# Shaping a minibinder against dopa 4,5-dioxygenase

The target is a dopa 4,5-dioxygenase from the Pezizomycotina, a group of fungi. The binder is a helical protein of 70 residues.

Target sequence: MSDPSLYTYPSPLEGYQNLPALPDERNDDGKSFKNPQTGVKSKAYSEFTSPIDNGVRGGFDVHIYFLQSDEGQTKFAKELWERIRREFPELRIYQPWDKPIGPHYTGMFEVNLFTPEQFGAFVPWLVINRGPLSALVHPNTGDDIRDHSQLATWMGEPLPVNLALLRRFLKSKA

Starting binder: MTLEELLKAFGISDEEIKEILEAAKKKGLTKSLTKTLSAFKADDEPMPTEEVVRFIYWFLEIMGDELKDN

Structure prediction before any mutation:
Amino acid sequence: MSDPSLYTYPSPLEGYQNLPALPDERNDDGKSFKNPQTGVKSKAYSEFTSPIDNGVRGGFDVHIYFLQSDEGQTKFAKELWERIRREFPELRIYQPWDKPIGPHYTGMFEVNLFTPEQFGAFVPWLVINRGPLSALVHPNTGDDIRDHSQLATWMGEPLPVNLALLRRFLKSKA
Amino acid sequence: MTLEELLKAFGISDEEIKEILEAAKKKGLTKSLTKTLSAFKADDEPMPTEEVVRFIYWFLEIMGDELKDN
């Protein structure tokens, strides 16, 4: 079983050490800070940035889980799946699986996100509209174990993911 | 080992083997799935039959598009 504490984390200021001091000045609300006016927006607004590998599956996967033996959750999940297709016809979405498949221990369906615009629209919408269902949001960086563990974000209750299966599959590709 | 022989060795039923063989052929994944399952069988750590079946359908339906037979 992977232990996310085994990964190291670079400083968030790596590459930013020799810049001018930030302003201490506050905005008119007297609380929030003024930021330097650089005239340049972050690249993160227009593209998923390294180490995200925005390839054939996109930059992020979203897995939406439902307890397949619960008729209410199953009904909700299938209605949500239809609603997503109607609201976001541009998003790549896969069939619901009403039983465990691969590393997933419950029913689930998947959505792929290819741009910051898709991410910025879909993720908040899902926060509001997912009802009782849990969702896993993870990037695609080429390190599948880290993507499903250290880099995972959960909406609702986190659920187990079969990392041992992922490791075995990756080993079989060596 | 053939894909059929590997599936039998993992304890998968004859009816399910038939479905898996047909799906793998239709998707062009027979060679790739055979290679992966051979690696699984060679591994010292055993896999329960039901986990192998769950992996196979995940492979065929979700993960295999990048591994199609040439």
């Amino acid at each position: 079983m992977s232990d996310p504490s085994l990964y190291t984390y670079p400083s968030p200021l790596e590459g930013y050490q020799n810049l001018p001091a930030l302003p201490d000045e506050r905005n008119d609300d007297g609380k929030s800070f003024k930021n330097p006016q650089t005239g340049v927006k972050s690249k993160a607004y227009s593209e998923f940035t390294s180490p995200i590998d925005n390839g054939v599956r996109g930059g992020f996967d979203v897995h939406i889980y439902f307890l397949q033996s619960d008729e209410g959750q199953t009904k909700f999940a299938k209605e949500l799946w239809e609603r997503i297709r109607r609201e976001f016809p541009e998003l790549r979405i896969y069939q619901p699986w009403d039983k465990p498949i691969g590393p997933h221990y419950t029913g689930m369906f998947e959505v792929n996100l290819f741009t910051p615009e898709q991410f910025g629209a879909f993720v908040p919408w899902l926060v509001i509209n997912r009802g009782p269902l849990s969702a896993l949001v993870h990037p695609n960086t080429g390190d599948d174990i880290r993507d499903h563990s250290q880099l995972a974000t959960w909406m609702g209750e986190p659920l187990p993911v079969n990392l041992a299966l992922l490791r075995r599959f990756l080993k079989s590709k060596a | 080992m053939t894909l059929e022989e590997l599936l039998k060795a993992f304890g998968i039923s004859d009816e399910e083997i038939k479905e898996i063989l047909e799906a793998a052929k239709k998707k062009g994944l027979t060679k790739s799935l055979t290679k992966t399952l051979s690696a699984f069988k060679a591994d010292d750590e055993p896999m329960p039959t039901e986990e192998v079946v769950r992996f196979i359908y995940w492979f065929l339906e979700i993960m295999g598009d990048e591994l199609k037979d040439n």

The starting binder covers the target's helix from L165 to S172, the nearby N162, and a loop running from W97 to P103. It meets them with its helices 3 and 4 and the loop between. Nothing here is measured: all structures and effects on binding come from computation. Each variant is made from, and compared with, the best design so far, called the incumbent.

## Around target F169 and N162

Binder F59, in helix 4, rests against target F169. With F59->Y, is the binder predicted to hold the target more firmly?

No, about as firmly as before. Tyrosine keeps the F169 contact, and its hydroxyl appears to add nothing. The starting design remains the incumbent.

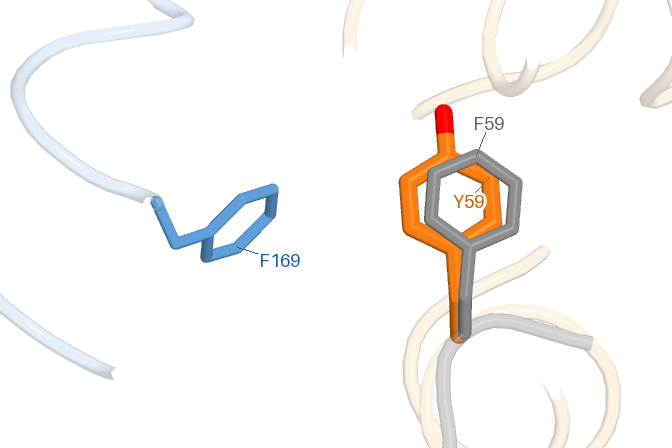
F59->Y beside target F169, with the old side chain in gray, the new one in orange and target residues in blue. Each close-up shows one of several predicted models, with close polar atoms joined by dashes; the description keeps to bonds found in a majority of the models.

Binder T36 touches the same F169 from helix 3. Does T36->V weaken predicted binding?

No, it looks unaffected. Valine has nearly the shape of threonine and still meets F169, so the hydroxyl seems dispensable. The incumbent keeps T36.

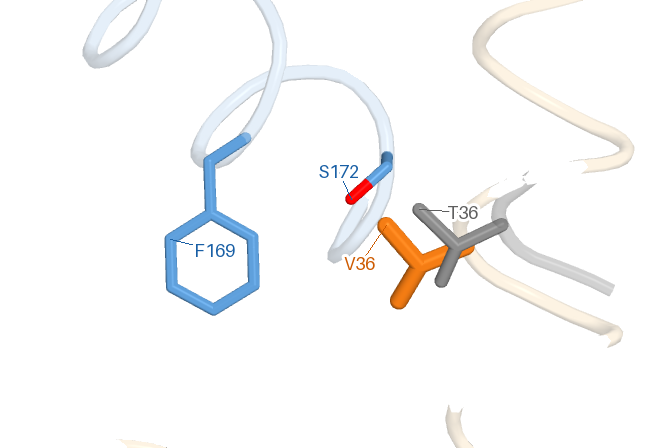
T36->V with target F169 and S172.

Binder E51, in helix 4, forms a hydrogen bond with target N162. Is predicted binding increased, decreased or unchanged by E51->Y?

Decreased. The variant has no reliable modelled placement on the target, so its contacts cannot be read. A bulky ring may be a poor substitute for a flexible carboxylate that can accept a hydrogen bond from asparagine. E51 stays.

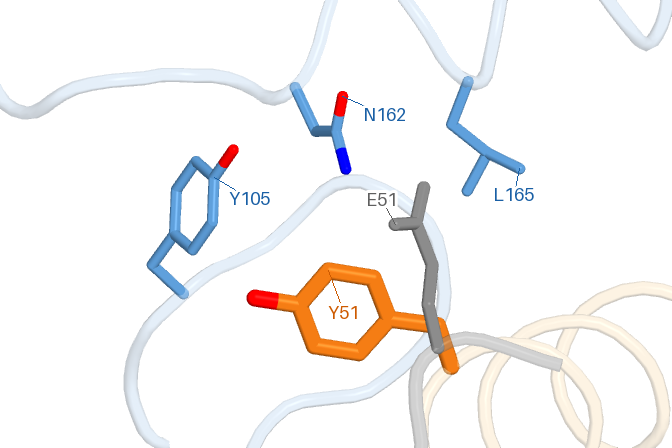
E51->Y with target Y105, N162 and L165.

One helical turn from E51 and its bond to N162, binder F55 lies against target L165 and F169. Does E51->W + F55->L make the modelled association less stable?

Yes, it does, and the binder's position becomes uncertain. The pair removes both a carboxylate and an aromatic ring, and either loss could matter. Neither mutation is kept.

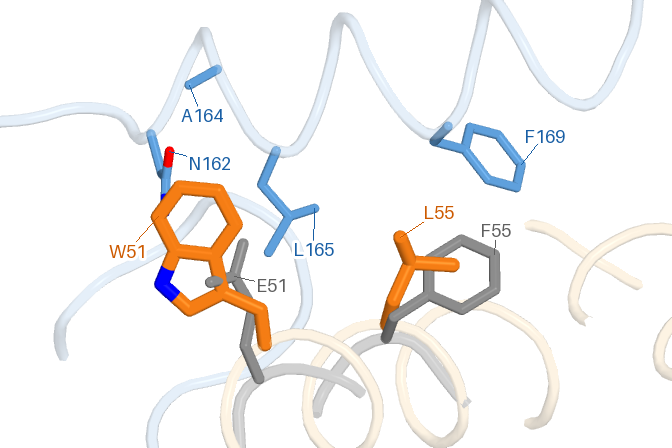
E51->W + F55->L with target N162, A164, L165 and F169.

## Along the target helix, R168 to S172

Binder F40, in helix 3, sits against target R168, F169 and S172. Would the binder be expected to grip more firmly with F40->Q?

No, far less firmly, and no dependable pose emerges. Polar glutamine probably cannot replace the broad, flat surface that phenylalanine lays against the target helix. F40 stays.

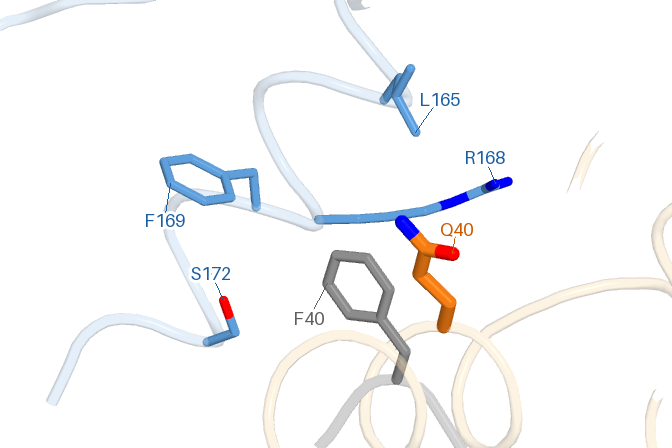
F40->Q with target L165, R168, F169 and S172.

While F40 covers that patch, binder R54 in helix 4 touches target P100 and shares a backbone hydrogen bond with G102. Does F40->Y + R54->E weaken predicted binding?

Yes, greatly, and the placement is again unreliable. The added hydroxyl, the charge reversal or both could be responsible; this variant cannot separate them. The incumbent stands.

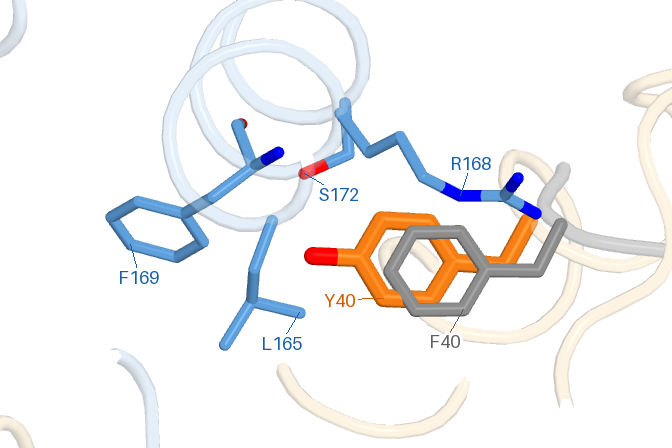
F40->Y with target L165, R168, F169 and S172.

Binder D43, in helix 3, touches target R168 and makes a salt bridge with K171. Does D43->M increase computed binding, decrease it or leave it unchanged?

It increases it. Methionine gives up the salt bridge but lies against R168, K171 and S172. Arginine and lysine have long hydrocarbon stems beneath their charged tips, and covering these may be worth more than an ion pair exposed to water. This variant becomes the incumbent.

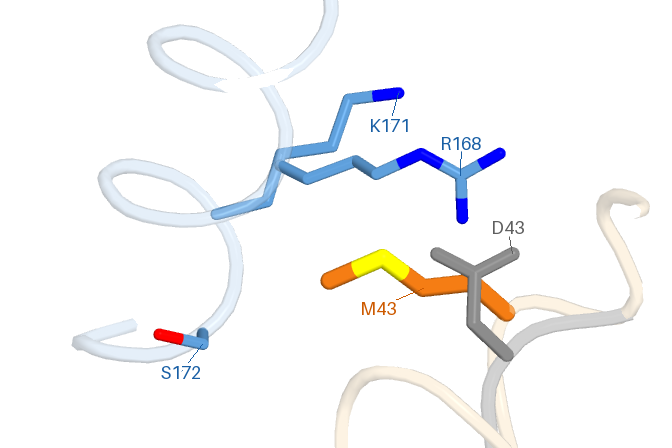
D43->M with target R168, K171 and S172.

## Helix 4 and the loop before it

In helix 4, binder Y57 only grazes target I101, and binder E61 leans on target W97. Does Y57->N + E61->V destabilize the modelled association?

Yes, it becomes less stable. N57 now packs against I101 and V61 still meets W97, so the contacts do not explain the decline. Both new residues tend to favor helices less than those they replace, which may contribute. The pair is dropped.

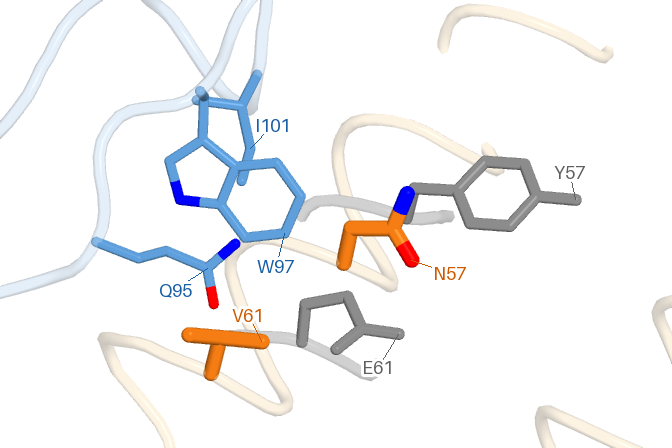
Y57->N + E61->V with target Q95, W97 and I101.

Binder F55 still contacts target L165 and F169. With F55->L alone, is the predicted hold firmer?

No, it is much looser. Leucine reaches the same target residues, so the contacts alone do not account for the drop. It probably fills the space less well than a flat ring: touching the same neighbors need not mean fitting them equally well. F55 stays.

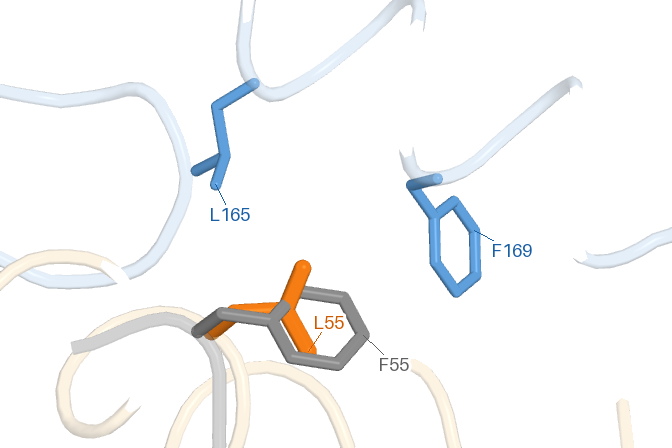
F55->L with target L165 and F169.

Binder M47, in the connecting loop, touches target R168, while E61 rests on target W97. Does M47->W + E61->W weaken expected binding?

Yes, it does. Both tryptophans keep those partners, and binder W47 and W58 gain contact with target L165. However, binder E45 loses its backbone hydrogen bond to R168, and E51 loses its bond to N162. The added bulk may push the binder out of register, though neither mutation can be singled out. Both are discarded.

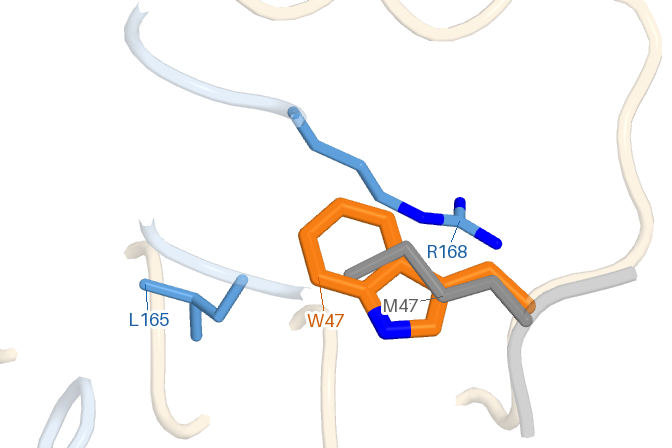
M47->W with target L165 and R168.

Binder E51 is hydrogen-bonded to target N162 in the incumbent. Is computed binding raised, lowered or unchanged by E51->H?

Lowered, by a wide margin, with no trustworthy pose. Histidine can form hydrogen bonds, but like tyrosine and tryptophan it is a rigid ring without a negative charge. Glutamate's shape, its charge or both seem to matter, and it stays.

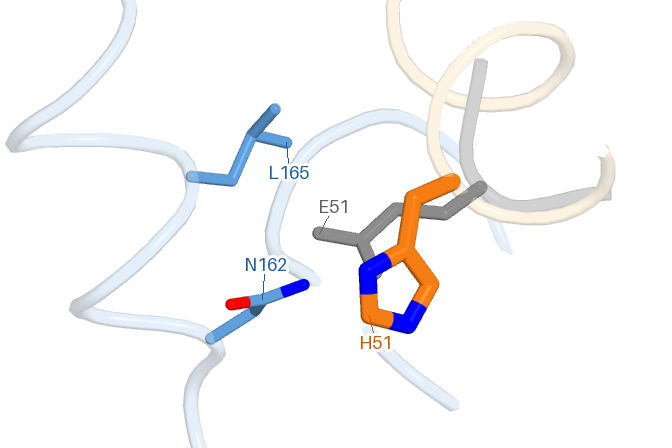
E51->H, overlaid on the earlier design's pose, with target N162 and L165.

## Around the target's W97 loop

Binder W58, in helix 4, spans the target's loop residues I101, G102 and P103 and its helix residues L166 and F169. Does W58->Y make the predicted association less stable?

Yes, far less stable. Tyrosine retains only G102 and P103. Its smaller ring apparently cannot bridge the loop and helix as tryptophan's fused rings do. W58 stays.

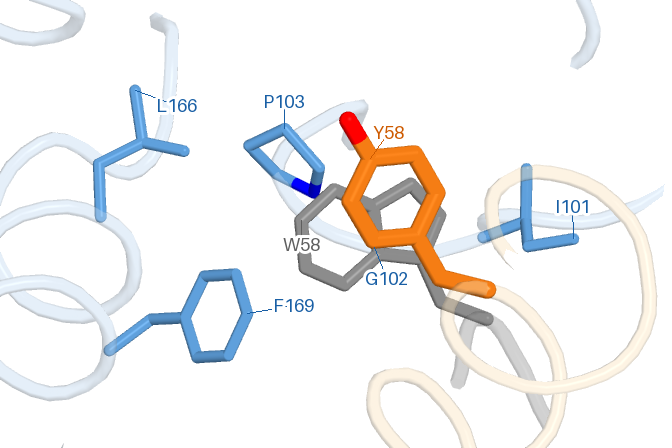
W58->Y with target I101, G102, P103, L166 and F169.

Binder R54 meets target P100 and the backbone of G102, and binder I62, farther along helix 4, touches target W97. Would R54->W + I62->Y be expected to give a firmer hold?

Yes, a firmer one. W54 keeps the P100 contact and the backbone bond, which needs no particular side chain, and adds target I101 and Y105. Y62 reaches target Y94, M108 and E110 and hydrogen-bonds to W97, which binder Y57 now also touches. The larger rings probably cover surface that was left open, although their separate contributions are unknown. Both pass into the new incumbent.

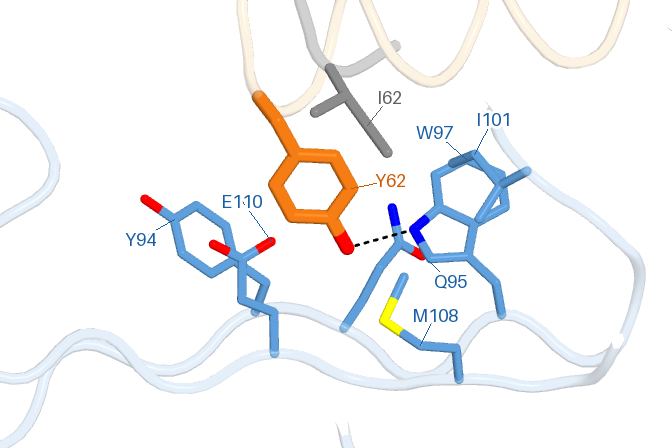
I62->Y with target Y94, Q95, W97, I101, M108 and E110.

Binder Y62 holds those contacts with Y94, W97, M108 and E110, and its neighbor M63 touches target R57 and F169. Does Y62->K + M63->F weaken predicted binding?

Yes, it does. K62 abandons the tyrosine's partners, forming a salt bridge with target D61 but pressing against the like-charged target R57. F63 keeps only F169. Binder F40 gains target L165, while binder Y57 loses W97 and I101. The lost packing plausibly outweighs the new ion pair, and neither mutation is kept.

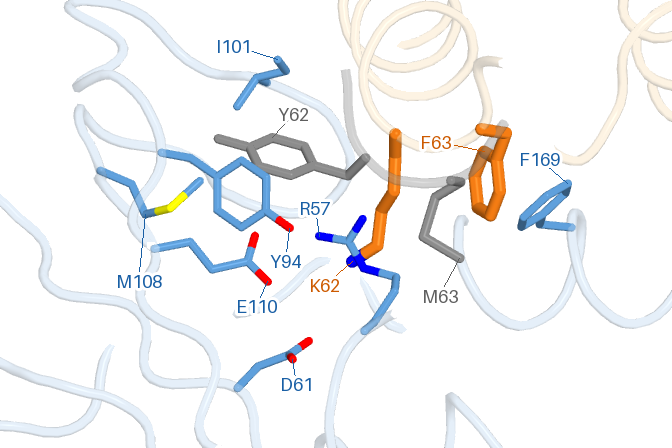
Y62->K + M63->F with target R57, D61, Y94, I101, M108, E110 and F169.

## The F169 helix and its flanks

Binder F40 lies against target R168, F169 and S172. On its own, does F40->Y increase, decrease or preserve modelled binding?

It decreases it. Tyrosine keeps those partners and adds a hydrogen bond to the F169 backbone, and binder W58 gains target L165. Yet target R168 loses its contact with binder M43 and its backbone hydrogen bonds with E45 and P46. Making room for the hydroxyl seems to dislodge the neighboring loop. F40 stays.

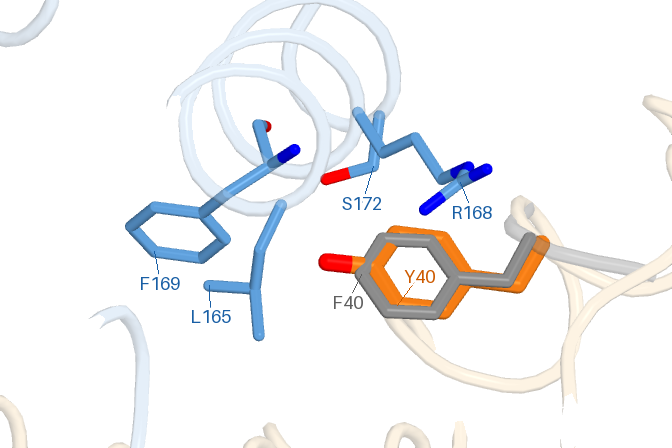
F40->Y with target L165, R168, F169 and S172.

Binder M43 covers target R168, K171 and S172, and binder F59 touches target F169. Does M43->R + F59->L destabilize the computed association?

Yes, severely. R43 retains only K171, placing positive charge beside positive charge, while L59 still meets F169. Binder F40 gains L165, and Y62 gains I101 and a bond to the Q95 backbone. Against that, binder T36 leaves F169, Y57 leaves I101 and E45 loses a salt bridge to K171. Repulsion is a plausible cause, but the smaller residue at 59 may share the blame. The incumbent stands.

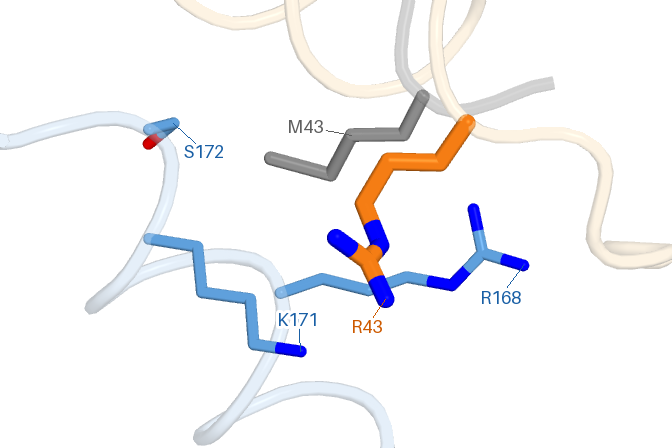
M43->R with target R168, K171 and S172.

Binder M63, in helix 4, contacts target R57 and F169. With M63->R, is the binder predicted to hold on more firmly?

Yes, more firmly. Arginine keeps both contacts and forms a salt bridge with target D144, while binder E61 gains a hydrogen bond to target Q95. The new charge lies near target R57 and K173, but pairing with D144 while preserving the packing apparently outweighs that repulsion. This variant becomes the incumbent.

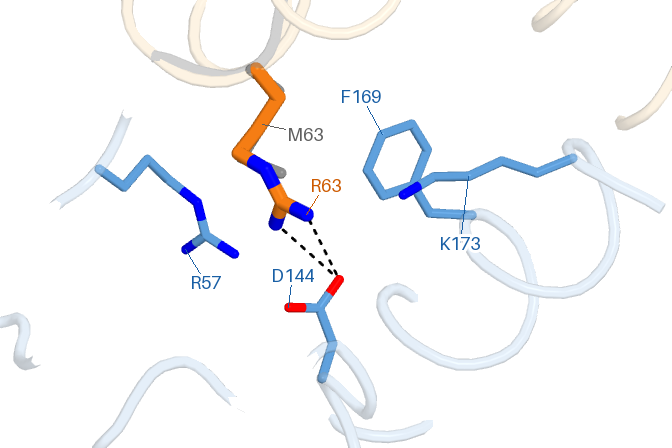
M63->R with target R57, D144, F169 and K173.

Binder F55 remains against target L165 and F169. Does F55->N weaken predicted binding?

Yes, sharply, and the binder has no reliable placement. Asparagine is small and polar, a poor match for these greasy neighbors. Together with the leucine result, this suggests a need for a large hydrophobic ring. F55 stays.

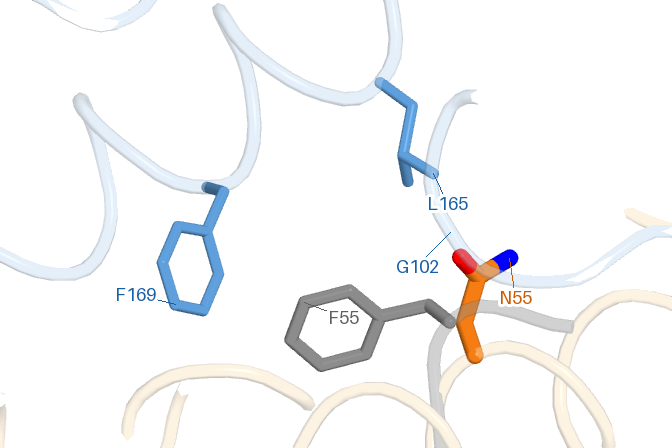
F55->N with target G102, L165 and F169.

## What this target asks of a binder

The best design carries D43->M + R54->W + I62->Y + M63->R. It is predicted to bind far better than the start, and its interface is modelled with confidence.

Final binder: MTLEELLKAFGISDEEIKEILEAAKKKGLTKSLTKTLSAFKAMDEPMPTEEVVWFIYWFLEYRGDELKDN

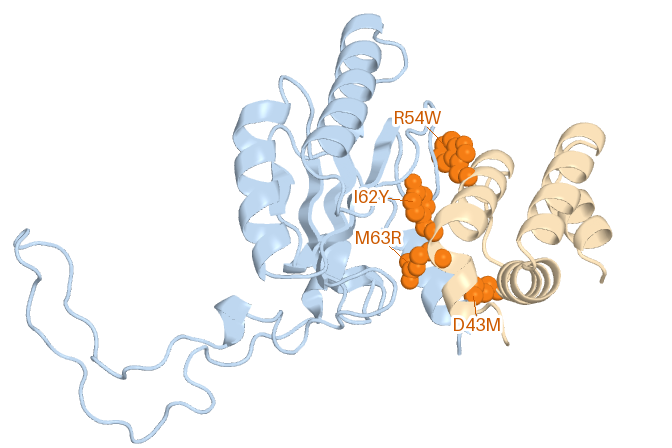
The whole final complex, with the target in pale blue, the binder in pale orange and the side chains that differ from the start as orange spheres.

The predictions favor an aromatic core around target F169: phenylalanine at binder positions 40 and 55, and tryptophan at 58 to bridge the target's helix and loop. They also favor glutamate at 51, facing target N162. Binder positions 36 and 59 tolerate the conservative changes tried.

Around that core, the predictions favor methionine at binder 43 along the target's R168 and K171, and arginine at 63 within reach of target D144. Tryptophan at 54 and tyrosine at 62, supported only as a pair, extend coverage toward target Y105 and M108.

They argue against shrinking the core rings or making them more polar, and against rings at 51. More tentatively, they discourage positive charge at 43 or 62, and any added bulk that costs the binder's loop its backbone bonds to target R168.